# Nanobody variants against a Nostocales peptidoglycan-binding protein

Target, a peptidoglycan-binding protein from Nostocales (possibly one domain of it): MTNVPPTLRLGMSGSYVERLQKELSERGYKLGPNGIDGNFDEYTENAVKEFQKDNNLTVDGVVAAETGPKLGASLA

Starting nanobody, numbered sequentially along the chain: QLQLVESGGGLVQAGGSMRLSCAASGTISHYHVGWHRQAPGKQRELVAKIGARYGRYDDSVKGRFTISRDNTKNTVYLQMNSLKVEDTAVYYCAADPMFGPQYLYWGQGTQVTVSS

Folding the sequences together gives this model.
């Protein structure tokens, strides 16, 4: 068990963003033309907002303690 | 151009079950595929959509409908259980590339009629 995942939001990058993008796409949430590229862009933000709406979460486009666990263990 | 053909619709009694199929003319492995429906006088609405692994569902059908895909057959299914009269609609299959700007390919639709 390593670290608690960081809060993820527009403008961030890295392996946690890649994990987020994979989980979103596997669940049918569309990403931008660069796909699973580890860059939290506006397409990724919109996908997070759609996920949040579908799960009755706060719709802020931010993946933190409320949203992360809903997207799976890799983001919990 | 990807072509989609829906089948399996028809008349069914309330409480019954029905399975819709959406056969694609080519590979669907890079598409999210969904089912939409349109009842008379209403806007077309998303019912269910399947990504690479998991389905997502409209609240009105959660627990009753199951979407699945078979990429080797280029086919997507919608299993509809515990059907209600309000499920009556034309059901459309739609394919959306997983990445990039939205560009949907639509089928011609199949009628589902649920009688009480």
């Amino acid at each position: 068990m390593t670290n608690v995942p960081p809060t993820l939001r527009l403008g961030m990058s890295g392996s946690y963003v890649e994990r987020l993008q994979k989980e979103l796409s596997e669940r049918g949430y569309k990403l931008g033309p660069n796909g699973i590229d580890g860059n939290f862009d506006e397409y990724t933000e919109n996908a997070v907002k759609e996920f949040q709406k579908d799960n009755n979460l706060t719709v802020d486009g931010v993946v933190a303690a409320e949203t992360g666990p809903k997207l799976g263990a890799s983001l919990a | 151009q990807l072509q989609l053909v829906e089948s399996g619709g028809g008349l069914v009694q309330a409480g019954g079950s029905m399975r819709l199929s959406c056969a694609a003319s080519g590979t669907i492995s890079h598409y999210h595929v969904g089912w939409h429906r349109q009842a008379p006088g209403k806007q077309r609405e998303l019912v269910a959509k399947i990504g690479a692994r998991y389905g997502r569902y409209d609240d009105s059908v959660k627990g009753r409908f199951t979407i699945s895909r078979d990429n080797t057959k280029n086919t997507v299914y919608l299993q509809m259980n515990s059907l209600k009269v309000e499920d009556t609609a034309v059901y459309y299959c739609a394919a959306d590339p997983m990445f990039g700007p939205q560009y949907l390919y639509w089928g011609q639709g199949t009628q589902v009629t649920v009688s009480s």

All structures and binding outcomes here were computed, and none was measured experimentally.

## Step 1: R56->T

R56->T in CDR2 was predicted to be neutral relative to the starting design, which remained the template, the best design so far. Arginine had formed salt bridges with target E50 and D54, hydrogen-bonded to the G28 backbone and rested against Y29. Threonine only grazed target R27, but new hydrogen bonds from binder K49 and A52 to the target backbone may have compensated.

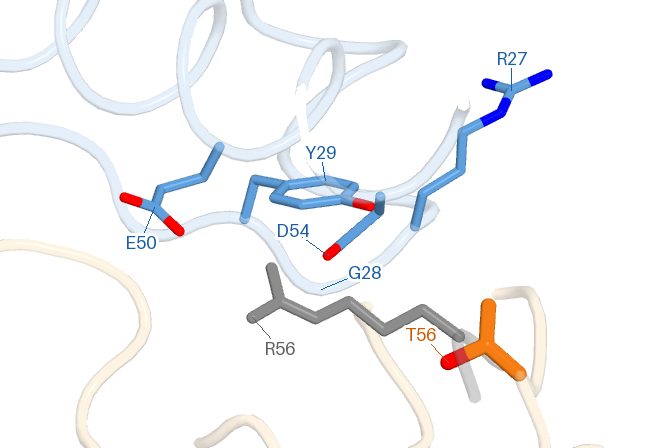
R56->T near target R27, G28, Y29, E50 and D54, with the old side chain gray, the new one orange and target residues blue. Throughout, dashed lines are the polar contacts of just the one model drawn; the discussion ignores those that don't recur across predictions.

## Step 2: D96->W

With D96->W in CDR3, predicted binding was far weaker. Aspartate had lain against target K30 in a salt bridge, which a bulky, uncharged indole cannot form. That loss was a likely cause, although the variant could not be placed reliably on the target.

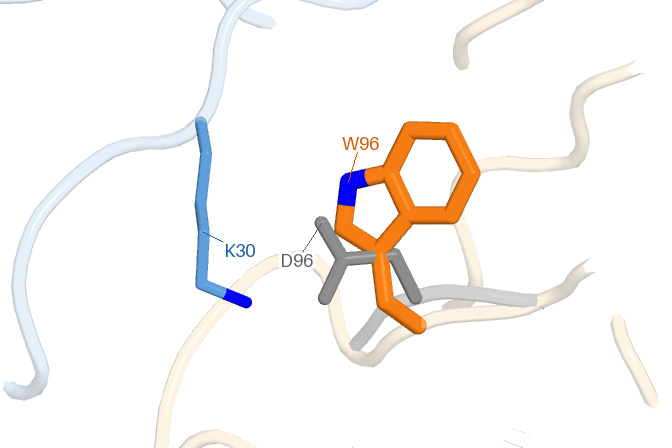
D96->W beside target K30, with the variant laid onto the template's pose.

## Step 3: P97->W + P101->Q

The CDR3 pair P97->W + P101->Q ranked lower than the template. Both prolines had hydrogen-bonded to target K30 through their backbones, and the new binding geometry was uncertain. Removing two rigid residues may have loosened the loop, but neither mutation was tested alone.

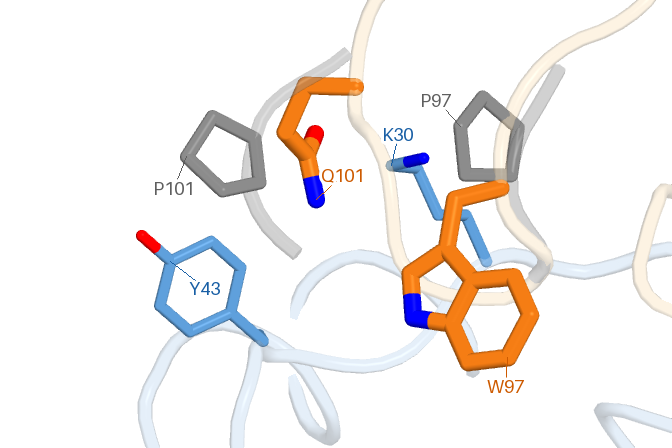
P97->W + P101->Q near target K30 and Y43, overlaid on the template's pose.

## Step 4: R56->I + M98->R

R56->I + M98->R underperformed in silico and gave no dependable pose. Isoleucine could not retain the salt bridges to target E50 and D54, while arginine added charge where methionine had made a backbone hydrogen bond with target L31. Losing those bridges had been tolerated in step 1, so that alone seemed an incomplete explanation.

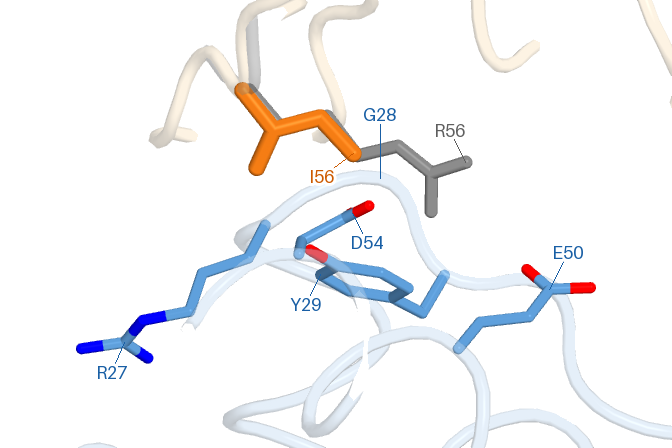
R56->I near target R27, Y29, E50 and D54, overlaid on the template's pose.

## Step 5: A52->E

A52->E in CDR2 was predicted to bind better and became the template. Alanine had touched target E26 and shared a backbone hydrogen bond with it. Glutamate kept both contacts, packed against target S25, and added hydrogen bonds to S25 and the E26 backbone. Its longer, polar side chain apparently suited this helical patch despite the neighboring acid.

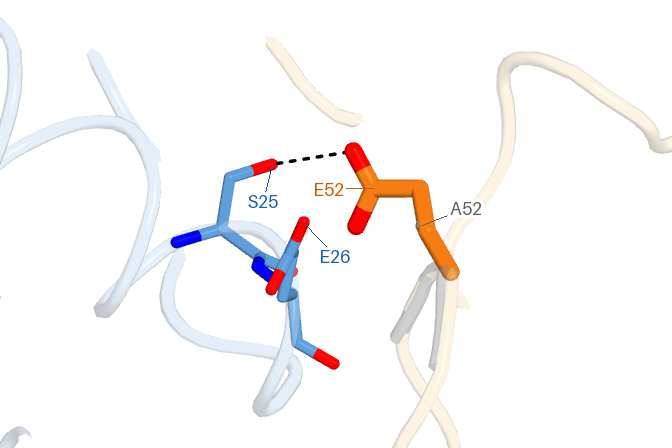
A52->E beside target S25 and E26.

## Step 6: V33->L + F99->H

V33->L + F99->H outperformed the template in silico, and both mutations were carried forward. Binder position 33, in CDR1, had no persistent target contact before or after. In CDR3, phenylalanine had packed against target L31, P33, G35 and I36, whereas histidine only skimmed that loop.

Nearby, binder G100 exchanged its backbone hydrogen bond to target K30 for one to P33, and binder Q102 gained a hydrogen bond to target K30 and contact with G32. This rearrangement may have outweighed the lost packing, though neither mutation could be credited individually.

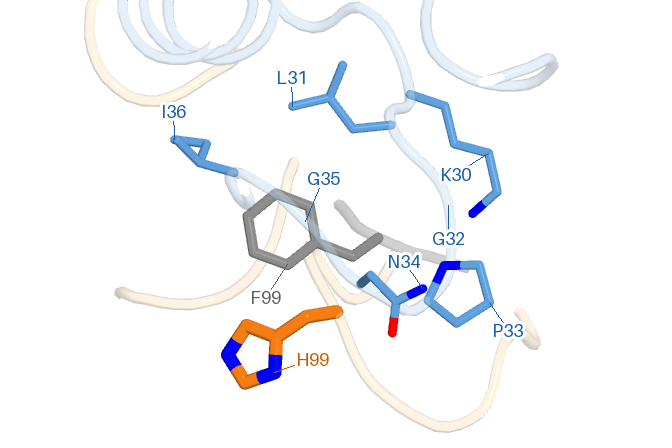
F99->H along the target stretch from K30 to I36.

## Step 7: D96->E + G100->Q

Combining D96->E + G100->Q was predicted to be strongly deleterious. Glutamate preserved the salt bridge to target K30, but glutamine lost glycine's backbone hydrogen bond with target P33. The pose shifted, costing contacts as far away as CDR2, including the bond from binder R56 to target G28. Either larger side chain could have displaced the loop.

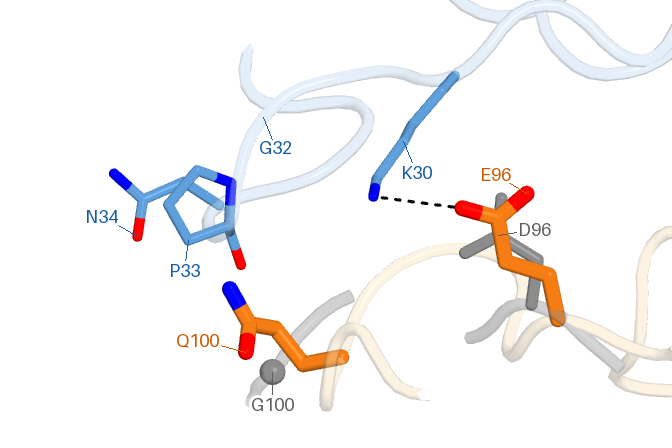
D96->E + G100->Q near target K30, G32, P33 and N34.

## Step 8: M98->L

M98->L left predicted binding essentially unchanged and was not kept. Methionine had only brushed target G32 and G35, and leucine did likewise while also grazing S25. Exchanging similarly sized hydrophobic residues seemed to matter little at this edge of the interface.

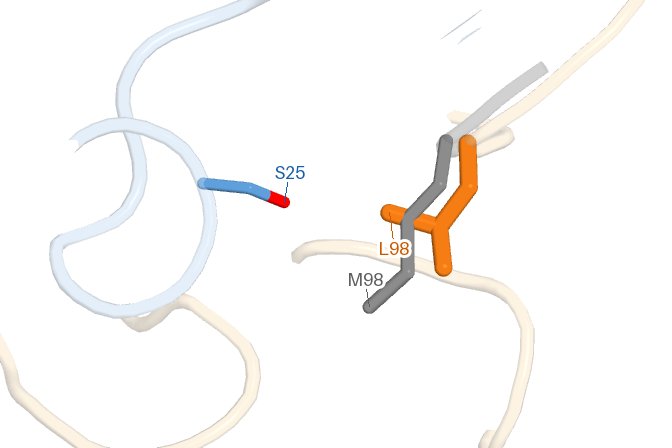
M98->L near target S25.

## Step 9: Q102->Y

The CDR3 variant Q102->Y ranked far lower. Glutamine had hydrogen-bonded to target K30 and sat against G32 and P33, while tyrosine merely leaned on K30. The ring apparently could not replace the flexible amide, even with added packing between binder H99 and target G35.

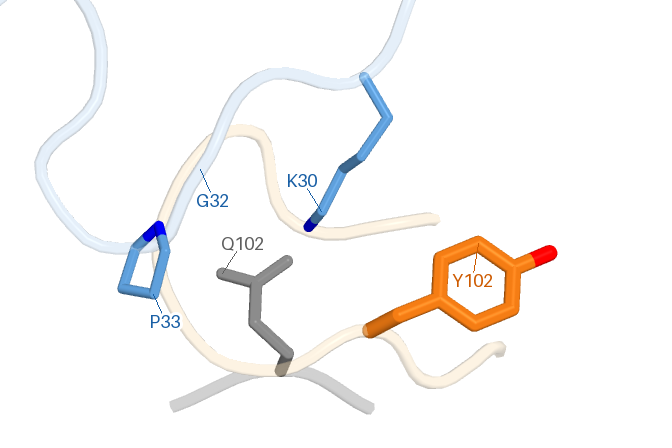
Q102->Y beside target K30, G32 and P33.

## Step 10: R53->A

Predicted binding became much weaker with R53->A in CDR2, and the variant's placement was unreliable. Arginine had packed against target E26 and shared a backbone hydrogen bond with it. Alanine could in principle keep that bond, which suggested that the side chain's length or positive charge mattered.

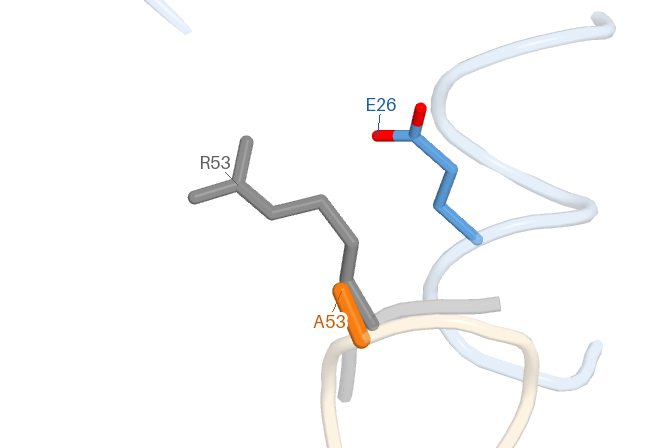
R53->A beside target E26.

## Step 11: E52->H

E52->H underperformed by a wide margin in silico. Glutamate had supplied packing and hydrogen bonds at target S25 and E26. A rigid imidazole may have been unable to match that geometry, but no trustworthy pose emerged to confirm this.

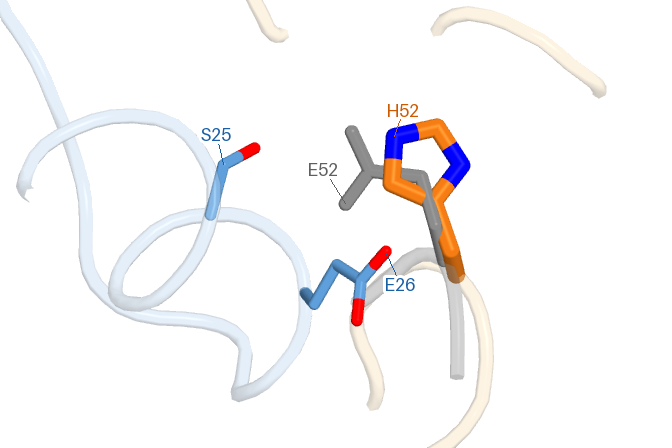
E52->H beside target S25 and E26.

## Step 12: H32->W

H32->W in CDR1 was predicted to bind far worse. Tryptophan retained the hydrogen bonds to target S25, while its packing moved from S25 and G28 to the stretch from G28 to L31. Binder Q102 lost contact with target G32. The larger ring may have crowded the loop that CDR3 engaged, though the contacts did not fully explain so large a drop.

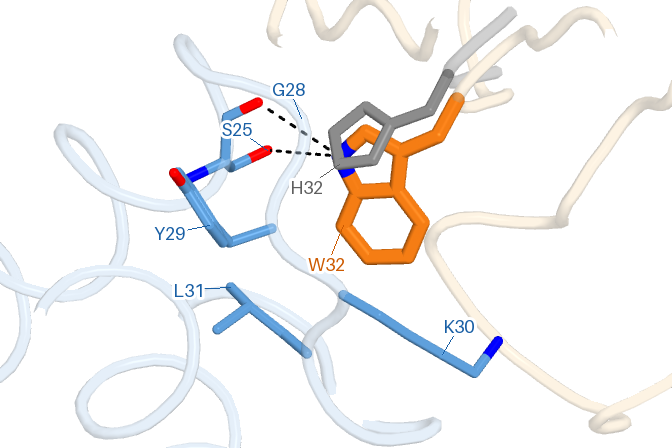
H32->W against target S25, G28, Y29, K30 and L31.

## Step 13: E52->Y

E52->Y ranked far below the template, with no well-defined binding mode. As with histidine, an aromatic ring seemed a poor substitute for the flexible glutamate that had hydrogen-bonded to target S25 and E26.

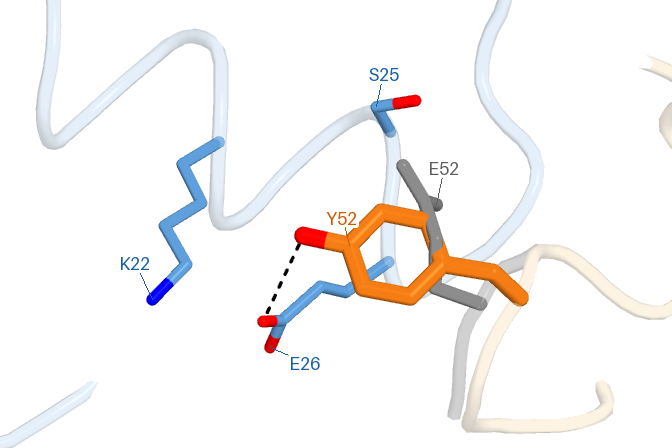
E52->Y near target K22, S25 and E26.

## Step 14: G100->S

G100->S was predicted to be deleterious. The backbone hydrogen bond at this position switched from target P33 to K30, and binder Q102 lost its hold on target K30, G32 and P33. Glycine may have allowed a CDR3 conformation that side chains disfavor, consistent with step 7.

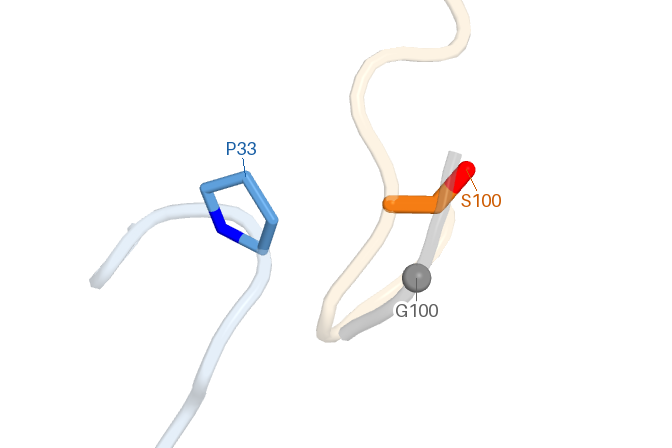
G100->S beside target P33.

## Step 15: E52->T + Q102->N

For E52->T + Q102->N, predicted binding was weaker. Threonine made only backbone hydrogen bonds with target S25 and E26, without glutamate's packing. Asparagine still bonded to target K30 but no longer lay against G32 and P33. Both shorter residues appeared to lack reach, although their effects could not be separated.

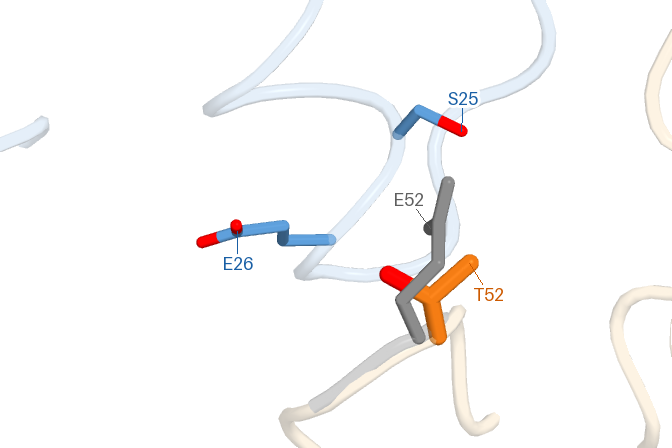
E52->T beside target S25 and E26.

## Step 16: D96->Q

D96->Q was predicted to bind much worse, and its pose remained unresolved. Glutamine can form hydrogen bonds but cannot reproduce aspartate's salt bridge with target K30. Together with step 2, this pointed to a need for negative charge here.

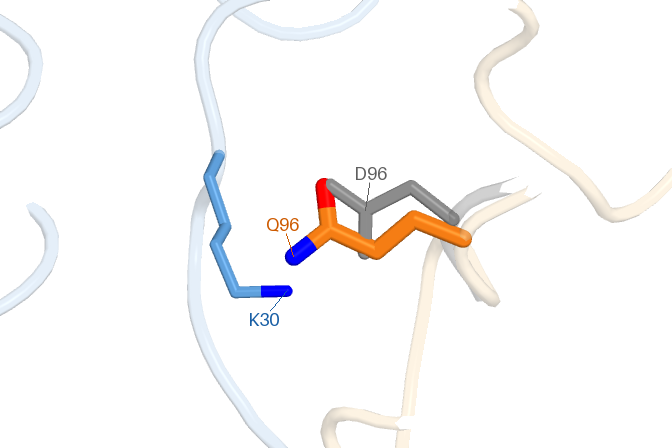
D96->Q beside target K30, with the variant laid onto the template's pose.

## Step 17: M98->T

M98->T was predicted to be beneficial and entered the template. Like methionine, threonine made only glancing contact with target G32 and G35, while binder R56 gained packing against target G28. The contacts offered little explanation. A smaller, polar, beta-branched residue may have shaped CDR3 in a way that leucine had not.

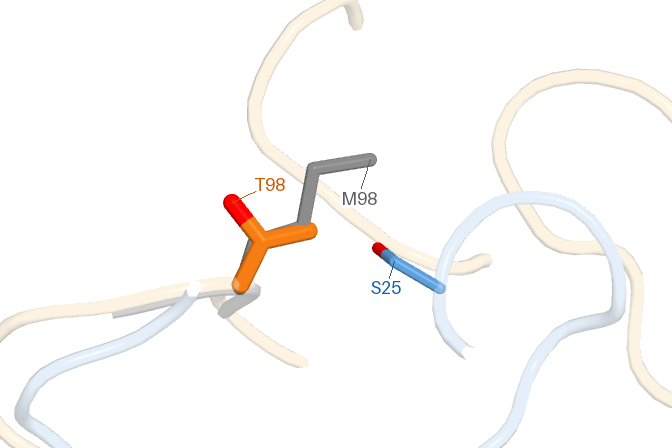
M98->T near target S25.

## Step 18: R53->H

R53->H greatly underperformed in silico. Histidine kept the backbone hydrogen bond and packing with target E26, and binder framework residue K62 gained a bond to the target D54 backbone, so the contacts did not account for the result. As with alanine, losing arginine's charge or reach near an acidic residue was a possible cause.

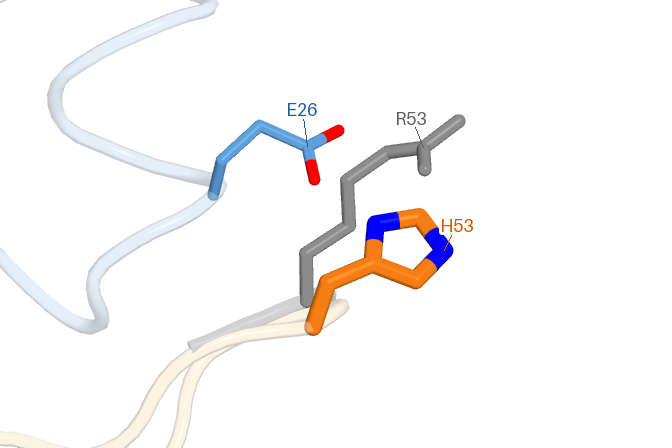
R53->H beside target E26.

## Step 19: T98->M + Q102->D

T98->M + Q102->D ranked lower, leaving the template unchanged. Methionine remained peripheral, and aspartate formed a salt bridge with target K30 but gave up glutamine's packing against G32 and P33. The backbones of binder P97 and G100 bonded to target K30, and G100 released target P33. Reversing step 17 could itself have explained the decline, so aspartate's effect stayed unclear.

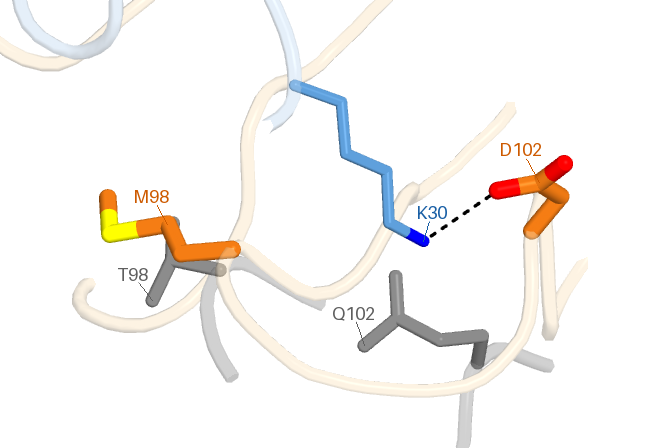
T98->M + Q102->D near target K30, with the old binder laid onto the new pose.

## The final design and what the predictions favored

The best design overall came from step 17. It carried V33->L + A52->E + M98->T + F99->H, ranked far higher than the start and had a confidently predicted interface.

Final sequence: QLQLVESGGGLVQAGGSMRLSCAASGTISHYHLGWHRQAPGKQRELVAKIGERYGRYDDSVKGRFTISRDNTKNTVYLQMNSLKVEDTAVYYCAADPTHGPQYLYWGQGTQVTVSS

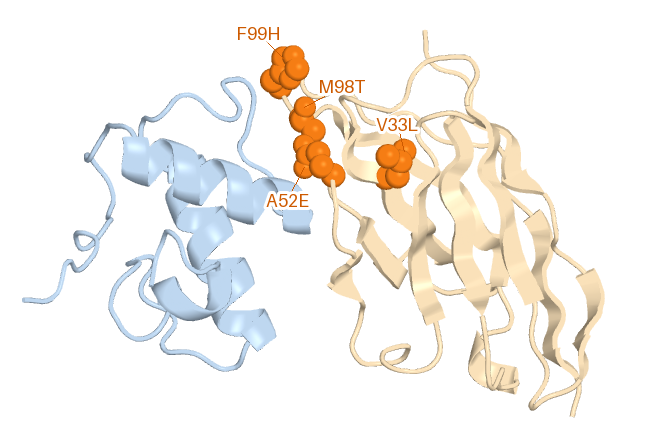
The final complex, with the target pale blue, the binder pale orange and side chains that differ from the start as orange spheres.

Around target S25 to G28, the predictions favored histidine over tryptophan at binder position 32, a flexible, hydrogen-bonding glutamate at 52 and arginine at 53. Binder Y54 packed against target E26 and R27 but was never varied. Binder R56 paired with target E50 and D54, although threonine was tolerated there.

Along the target loop from K30 to P33, they favored aspartate at binder position 96 to meet the lysine, glycine at 100 for a close backbone approach, and glutamine at 102 for both hydrogen bonding and packing. Threonine was preferred at 98, while binder L33 and H99 were supported only as a pair. The changes to avoid, by these predictions, were removing the charge at binder 53 or 96, adding a side chain at 100, enlarging the ring at 32, and placing aromatic residues at 52 or 102.